Mutating a minibinder against an SprT-like protein

The target is the SprT-like domain-containing protein from Jiulongibacter sediminis.

Target sequence: MTSKEILEDLRQSFLREQKALGIHTALGSLLRTFELSHPNFEGFIFRPAETKSLVLTTEGKFGVDDKQQIRVPENILDFPLSYTIHLLFHEFIHIRQRATPNFSASRPLREFEAYFAGLFSPNRPVIPLSEHLREQFLAAIEKYYQQMTEEEKATVQDKYDLAQKRWPESGDPRFLT

Starting binder sequence: SVMTVPEKRNAAYRLALILEAQNPPAAMERPNKIIKRTGGISKMTDADLDEVLALMKEVRDAQ

Co-folded model of the target and the binder:
């Protein structure tokens, strides 16, 4: 059984749970399955169904104890789990950033760190990252690095160099070493 | 303590995804027979989950 088949079985299981117990319960099960959590996460906010793209946003104030919600389309479970889980992981990095004491990083720096974690964190989802999504993440890393000040670039130079080195050599869709 | 059926199911999904990415199809033959027999991890009984987890741990430990 391929990873794609395993994930489709799981997606159908969440859809059945949504029908029986509602979307909040089904998404709670999804988060537990992929070990996505943070003490400040308060739940999901829903916007109308999307048909072409999946956009997730973290909603909340920056503060150690401030609660965060993730805004998602009401049809989020219609999207492939391989895509959805990686985007949710990215949003959970933003929740962690907002909970960091005295966190004052610029938007380019915050986005760079979140995309970098999606490629290199040991805690990233155990789902294969498609070549397309990997390319999107590497392009985003480059984009946000170029928007940084020279002082900000210096704080992430080792991460940027790693991303540049691994890009030509990567053949491992899940475990980029 | 003893894992619940939902906890076993979550562990089975995670381990299957890891091993599928790291191993050739032949190494997963025995766990895949259980998955095929049951119709998917979502449909496994407690006993099915114990069996498939044990087989997948053998694949992991042989690496």
């Amino acid at each position: 059984m391929t990873s794609k088949e395993i994930l489709e079985d799981l997606r159908q299981s969440f859809l059945r749970e949504q029908k029986a117990l509602g979307i909040h319960t089904a998404l709670g099960s999804l988060l537990r399955t992929f070990e996505l959590s943070h003490p400040n996460f308060e739940g999901f906010i829903f916007r109308p169904a999307e048909t072409k793209s999946l956009v997730l946003t973290t909603e909340g104030k920056f503060g150690v104890d401030d609660k965060q919600q993730i805004r998602v389309p009401e049809n989020i479970l219609d999207f492939p789990l391989s895509y959805t889980i990686h985007l949710l992981f990215h949003e959970f990095i933003h929740i962690r950033q907002r909970a960091t004491p005295n966190f004052s990083a610029s938007r380019p720096l915050r986005e760079f760190e979140a995309y970098f974690a999606g490629l290199f964190s040991p805690n990233r989802p155990v789902i294969p990252l498609s070549e397309h999504l990997r390319e999107q993440f590497l392009a985003a890393i480059e984009k946000y690095y170029q928007q940084m000040t020279e002082e900000e670039k210096a704080t992430v130079q080792d991460k940027y160099d790693l991303a540049q080195k691994r890009w030509p050599e990567s053949g491992d869709p899940r475990f980029l070493t | 303590s003893v894992m619940t059926v939902p906890e076993k199911r979550n562990a089975a999904y995670r381990l299957a995804l890891i091993l599928e990415a790291q191993n050739p199809p032949a190494a997963m033959e025995r766990p895949n027979k259980i998955i095929k027999r049951t119709g998917g991890i979502s449909k496994m009984t407690d006993a099915d989950l114990d069996e498939v987890l044990a087989l997948m741990k053998e694949v992991r430990d042989a690496q």

Every structure and outcome here is a model's prediction, and none has been checked by experiment.

Binder Q22, in the first helix, rests against target F175. Does the Q22W mutant gain or lose affinity compared with the starting design?

Prediction: It loses affinity. The tryptophan lies against target D172 instead, and binder S42 loses its hydrogen bonds to target D9. The bulky ring may nudge the binder out of register.

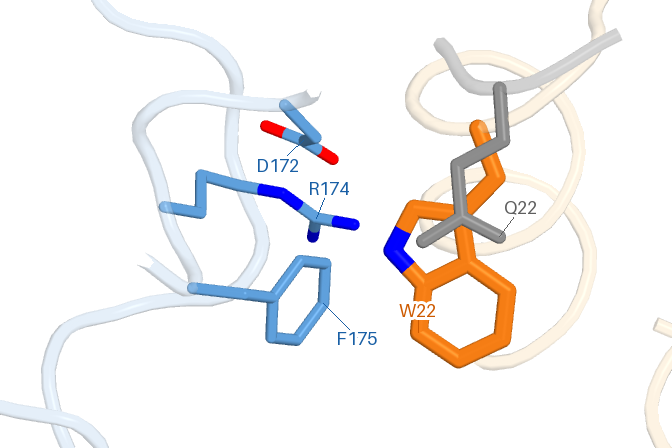
Q22W near target D172, R174 and F175, with the old side chain gray, the new one orange and target residues blue. The close-ups each come from a single predicted structure, whose polar contacts are dashed; the text follows the consensus of the predictions, so the two can differ.

Also in the first helix, binder R14 hydrogen-bonds to the backbone of target T33 and touches E35 and V126, while binder L17 nestles among target S3, I6, L7 and V126. Does R14M with L17F retain, exceed or fall short of the starting design's binding?

Prediction: It falls far short, and no reliable bound structure emerges. Methionine cannot make arginine's hydrogen bond, and phenylalanine may crowd the leucine's site, but either could be responsible.

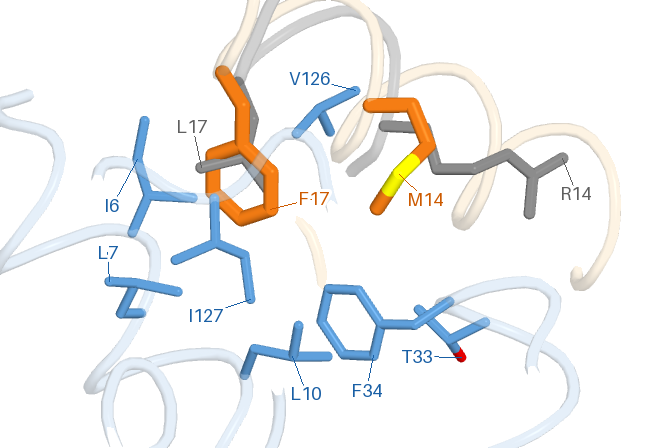
R14M and L17F with target I6, L7, T33, F34 and V126.

Binder I18 leans on target V126, and the backbone of binder I41, in a loop, hydrogen-bonds to target D9. How would a mutant carrying I18E and I41R fare?

Prediction: Likely far worse, with no dependable placement on the target. Both mutations replace a hydrophobic side chain with a charge, which might spoil the V126 contact or unsettle the loop.

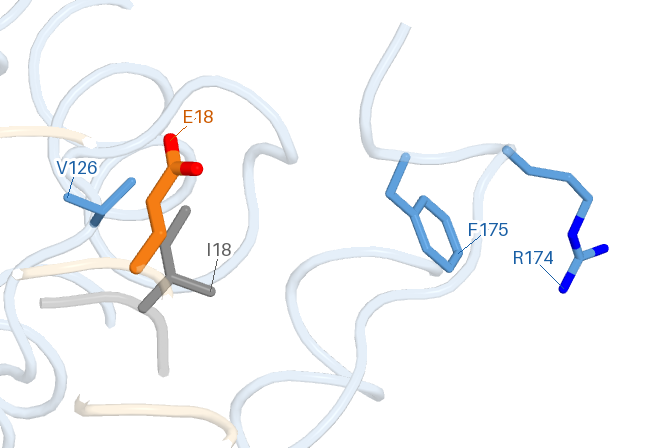
I18E with target V126, R174 and F175.

Binder G40, in the same loop, only grazes target D9. What happens to binding when G40R is combined with R14L, which replaces the arginine bonded to target T33?

Prediction: It likely drops sharply, and the complex cannot be modelled with confidence. Leucine offers no side-chain hydrogen bond, and the loop may need glycine's flexibility. The two effects cannot be separated.

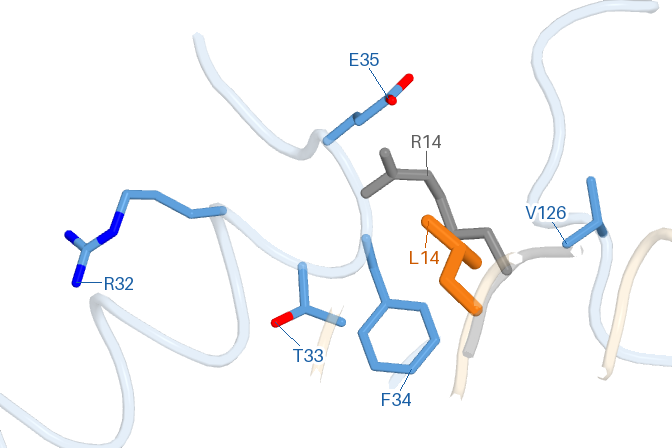
R14L with target T33, F34, E35 and V126.

Binder I18 sits against target V126, whereas the loop residue K43 has no lasting contact with the target. What is the net effect of I18V with K43R?

Prediction: A net gain in binding, making this mutant the running best. V18 keeps the V126 contact with a smaller side chain, and R43 comes near target R16. Neighboring positive charges would ordinarily repel, so the contacts do not explain the gain, and neither mutation can claim it alone.

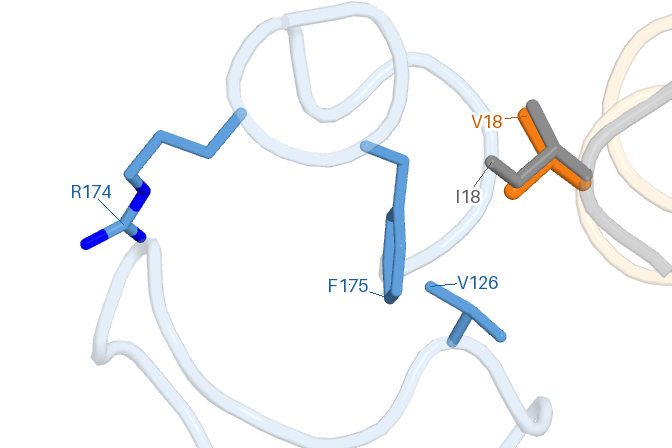
I18V with target V126, R174 and F175.

In the running best, binder V18 touches target V126 and binder Q22 touches target L176. Is there any binding benefit from V18I with Q22F?

Prediction: None; the pair is a major liability. I18 still meets V126 and F22 lies on target P173, but binder L17 loses touch with V126. Restoring isoleucine may contribute, and, as with tryptophan, an aromatic ring at 22 seems a poor fit.

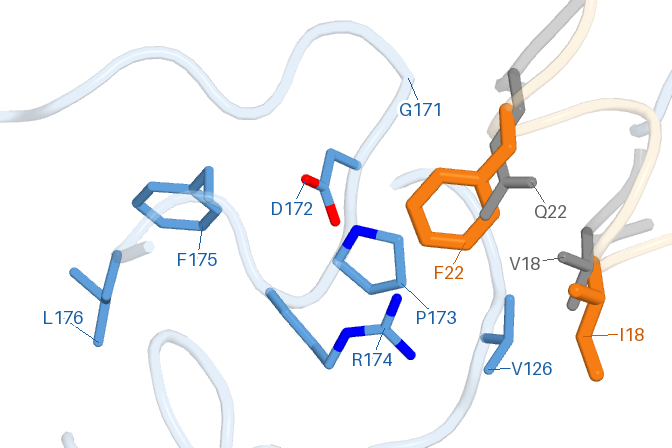
V18I and Q22F with target V126, P173, F175 and L176.

Binder E20, in the first helix, lies against target T2 and S3. Does the E20K mutant gain or lose affinity?

Prediction: It loses a great deal. The lysine hydrogen-bonds to the backbone of target M1 and gives up the packing on T2 and S3. A positive charge may be unwelcome beside the start of the target's helix, where acidic side chains are generally more comfortable.

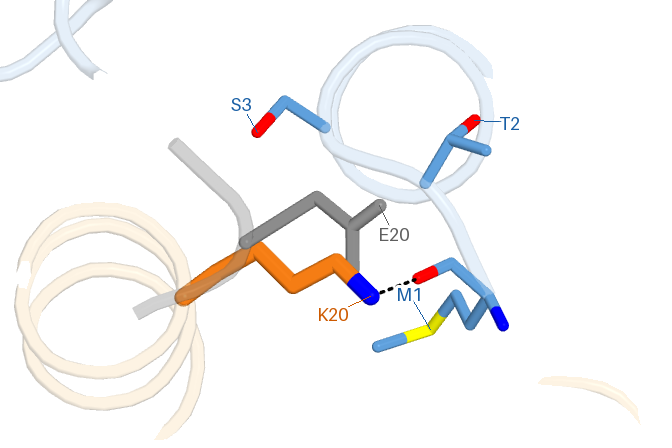
E20K with target M1, T2 and S3.

E20K now comes with Q22E, altering the binder residues that touch target T2, S3 and L176. Does this mutant retain, exceed or fall short of the running best's binding?

Prediction: It falls far short. K20 hydrogen-bonds to target M1 and contacts M1, T2 and I6, while E22 finds no regular partner and binder N32 loses its own bond to M1. Lysine fares badly even with this packing, which suggests that its charge is the problem.

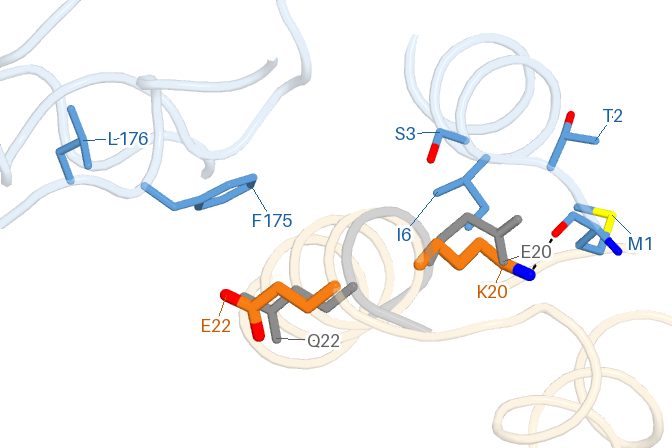
E20K and Q22E with target M1, T2, I6 and L176.

Binder N32, in the second helix, touches target M1 and hydrogen-bonds to its backbone, while the backbone of binder I41 bonds to target D9. How would N32M with I41T fare?

Prediction: Likely far worse, with no trustworthy bound structure. Threonine has the same backbone groups, but isoleucine's side chain may help hold the loop in place. The methionine could also be at fault.

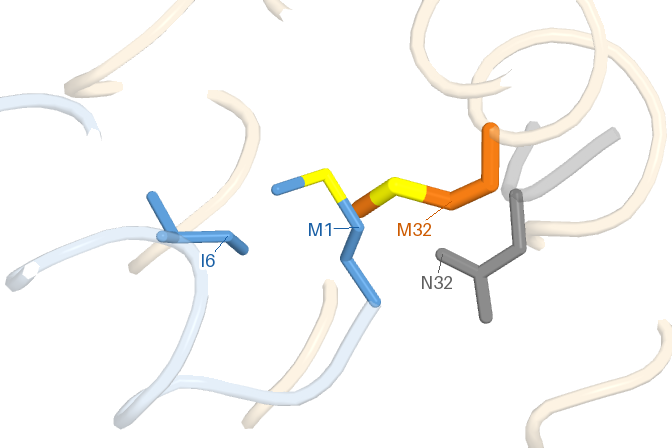
N32M with target M1 and I6.

Binder N10, in the first helix, sits against target T33 and hydrogen-bonds to it. What happens to binding in the N10F mutant?

Prediction: It likely goes down steeply. The ring reaches target L10, F14, S29 and T33, but the hydrogen bond is gone. Broader contact is not necessarily better, and a rigid, wholly nonpolar group may fit poorly at this partly polar site.

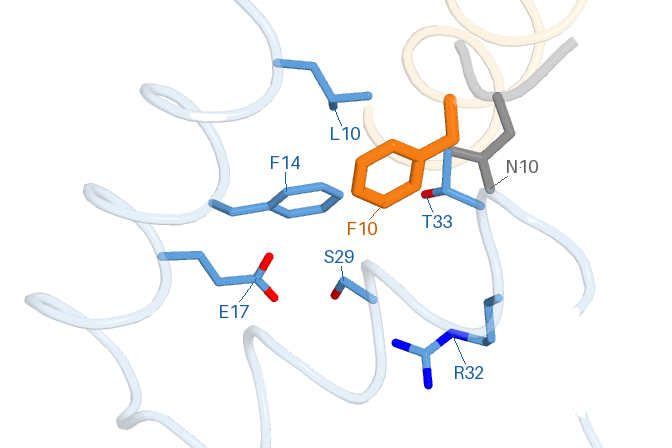
N10F with target L10, F14, S29 and T33.

Binder R14 bonds to the backbone of target T33 and lies along E35. What is the net effect of R14I?

Prediction: A large net loss in binding. Isoleucine contacts target T33, F34 and V126, while binder L17 slips off V126. This single mutation suggests that hydrophobic packing cannot replace arginine's reach and hydrogen bond.

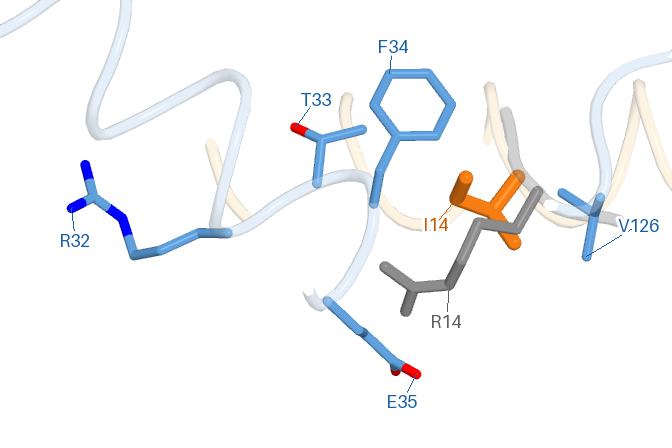
R14I with target T33, F34, E35 and V126.

Binder N10 bonds to target T33, and binder E20 touches target T2 and S3. Is there any binding benefit from N10R with E20G?

Prediction: No real benefit and no real harm, so the running best stands. R10 lies against target R32 and T33, close to the former's like charge, while G20 makes no consistent contact. Both mutations could be neutral, or their effects could cancel.

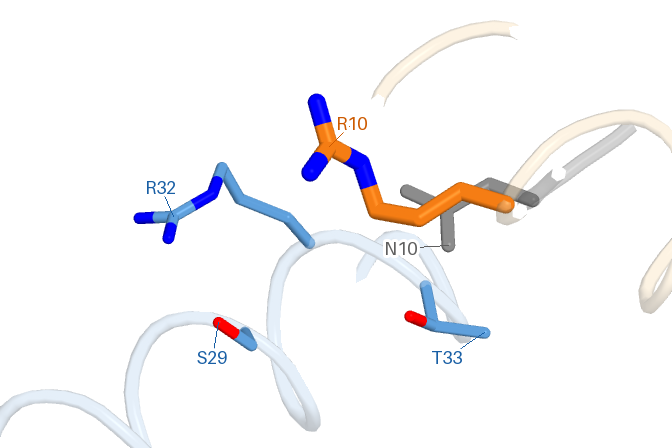
N10R with target S29, R32 and T33.

R14Y puts an aromatic ring with a hydroxyl in place of the binder arginine that meets target T33 and E35. Does this mutant gain or lose affinity?

Prediction: It loses heavily, and no convincing complex forms. Tyrosine can donate a hydrogen bond, but it probably lacks the flexibility and positive charge that suit a site beside the target's backbone and acidic E35.

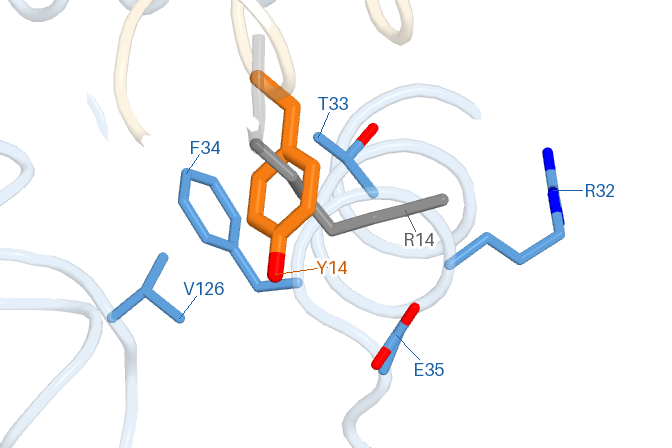
R14Y with target R32, T33, F34 and E35.

Does N10R alone, replacing the binder asparagine bonded to target T33, retain, exceed or fall short of the running best's binding?

Prediction: It exceeds it and becomes the running best. R10 packs against target R32 and T33 despite the like charge and the lost hydrogen bond. Unlike phenylalanine, arginine may be able to lie along the surface while keeping a polar tip in water. The result also implies that E20G offset this gain in the double mutant.

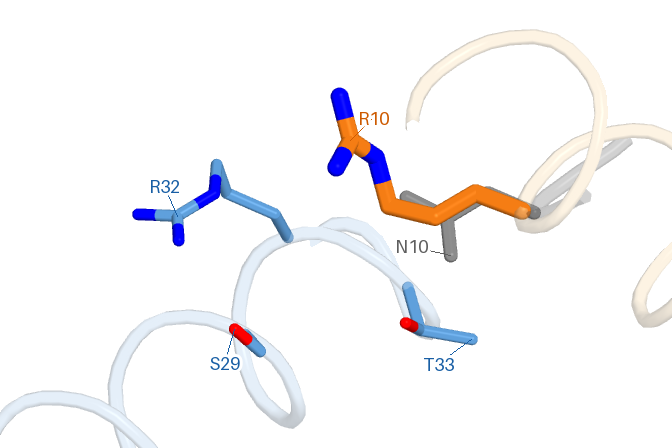
N10R with target S29, R32 and T33.

In this running best, binder E20 touches target I6. How would the E20I mutant fare?

Prediction: Likely better, and it is carried forward. Isoleucine covers target T2, S3 and I6, although binder N32 loses its hydrogen bond to target M1. A compact, uncharged, branched side chain seems to fill this spot well, whereas glycine leaves it empty and lysine brings a positive charge.

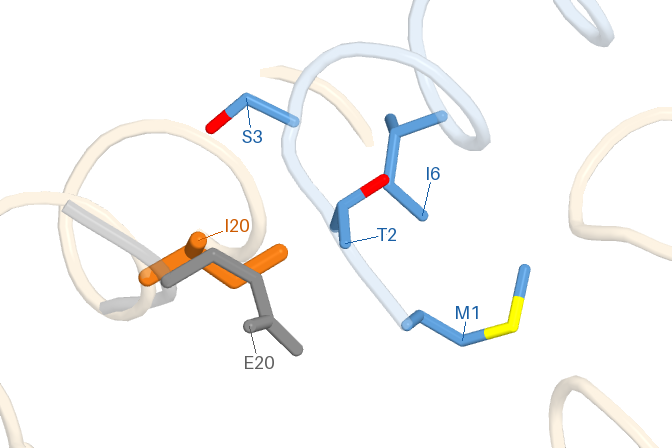
E20I with target M1, T2, S3 and I6.

Binder N32 now simply rests against target M1. What happens to binding in the N32Y mutant?

Prediction: It likely stays about the same, and the mutation is not kept. Tyrosine preserves the contact and adds a hydrogen bond to the M1 backbone. A bond to the target's presumably mobile chain end may be worth little.

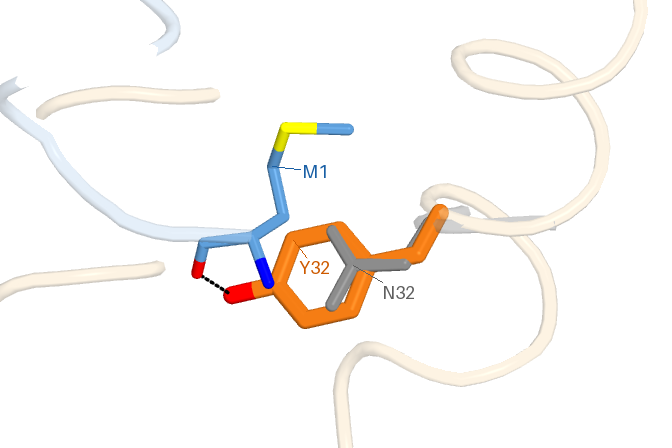
N32Y with target M1.

Binder P6, early in the first helix, has no persistent contact with the target. What is the net effect of P6A?

Prediction: Essentially no net effect, leaving the running best unchanged. Alanine makes no regular contact either, so the position probably matters little to the interface.

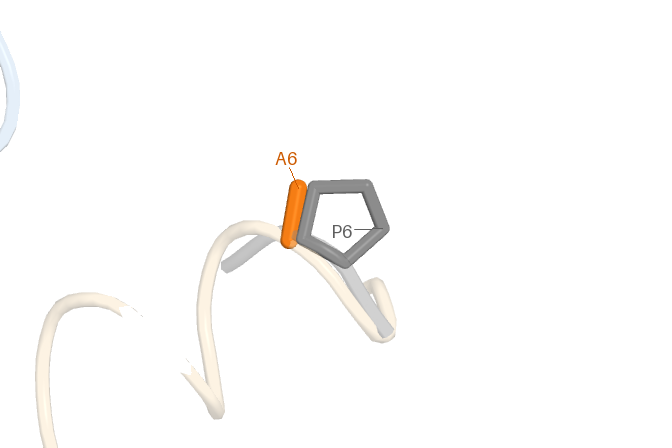
P6A, with no target residue near enough to be drawn.

Binder I20 covers target T2, S3 and I6. Is there any binding benefit from I20H?

Prediction: None; it is a liability, so isoleucine stays. Histidine keeps only the I6 contact, and its flat, polar ring probably matches this surface less well.

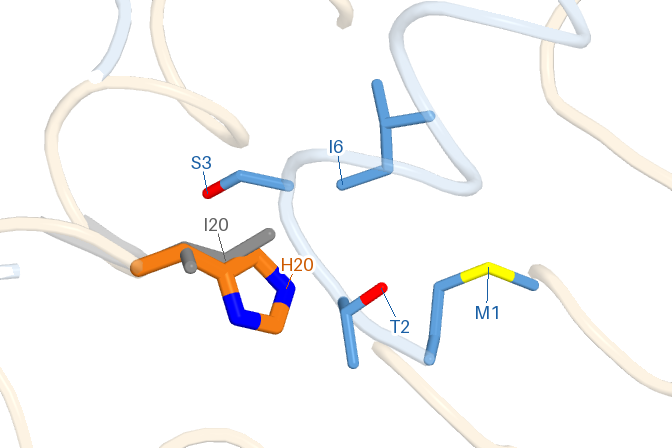
I20H with target M1, T2, S3 and I6.

The best design overall carries N10R, I18V, E20I and K43R. It is predicted to bind far better than the starting design, with a confidently modelled interface.

Final binder sequence: SVMTVPEKRRAAYRLALVLIAQNPPAAMERPNKIIKRTGGISRMTDADLDEVLALMKEVRDAQ

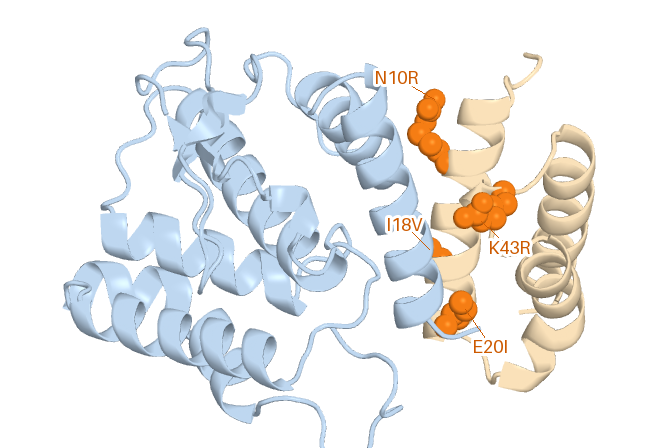
The final complex, with the target pale blue, the binder pale orange and the side chains that differ from the start shown as orange spheres.

The predictions favor a binder whose first helix lays modestly sized hydrophobic side chains on the target: I20 on target T2, S3 and I6, L17 on target S3, I6, L7 and F34, and V18 on target V126. Binder Y13, never mutated, touches target I6 and L10 and hydrogen-bonds to D9. Next to these, long, flexible arginines are preferred. Binder R14 bonds to the backbone of target R32 and T33, and every mutant lacking it fares far worse, while binder R10 packs on those same residues.

Beyond that helix, binder N32 and I35 rest on target M1, and tyrosine serves about equally well at 32. The binder's loop holds target D9 through I41 and S42, with S42 also bonding to target R16. The predictions favor leaving binder G40 and I41 alone and keeping V18 with R43, though all were changed only in combination. They argue against phenylalanine at binder position 10, hydrophobic or aromatic replacements at 14, lysine, glycine or histidine at 20, and large aromatic rings at 22.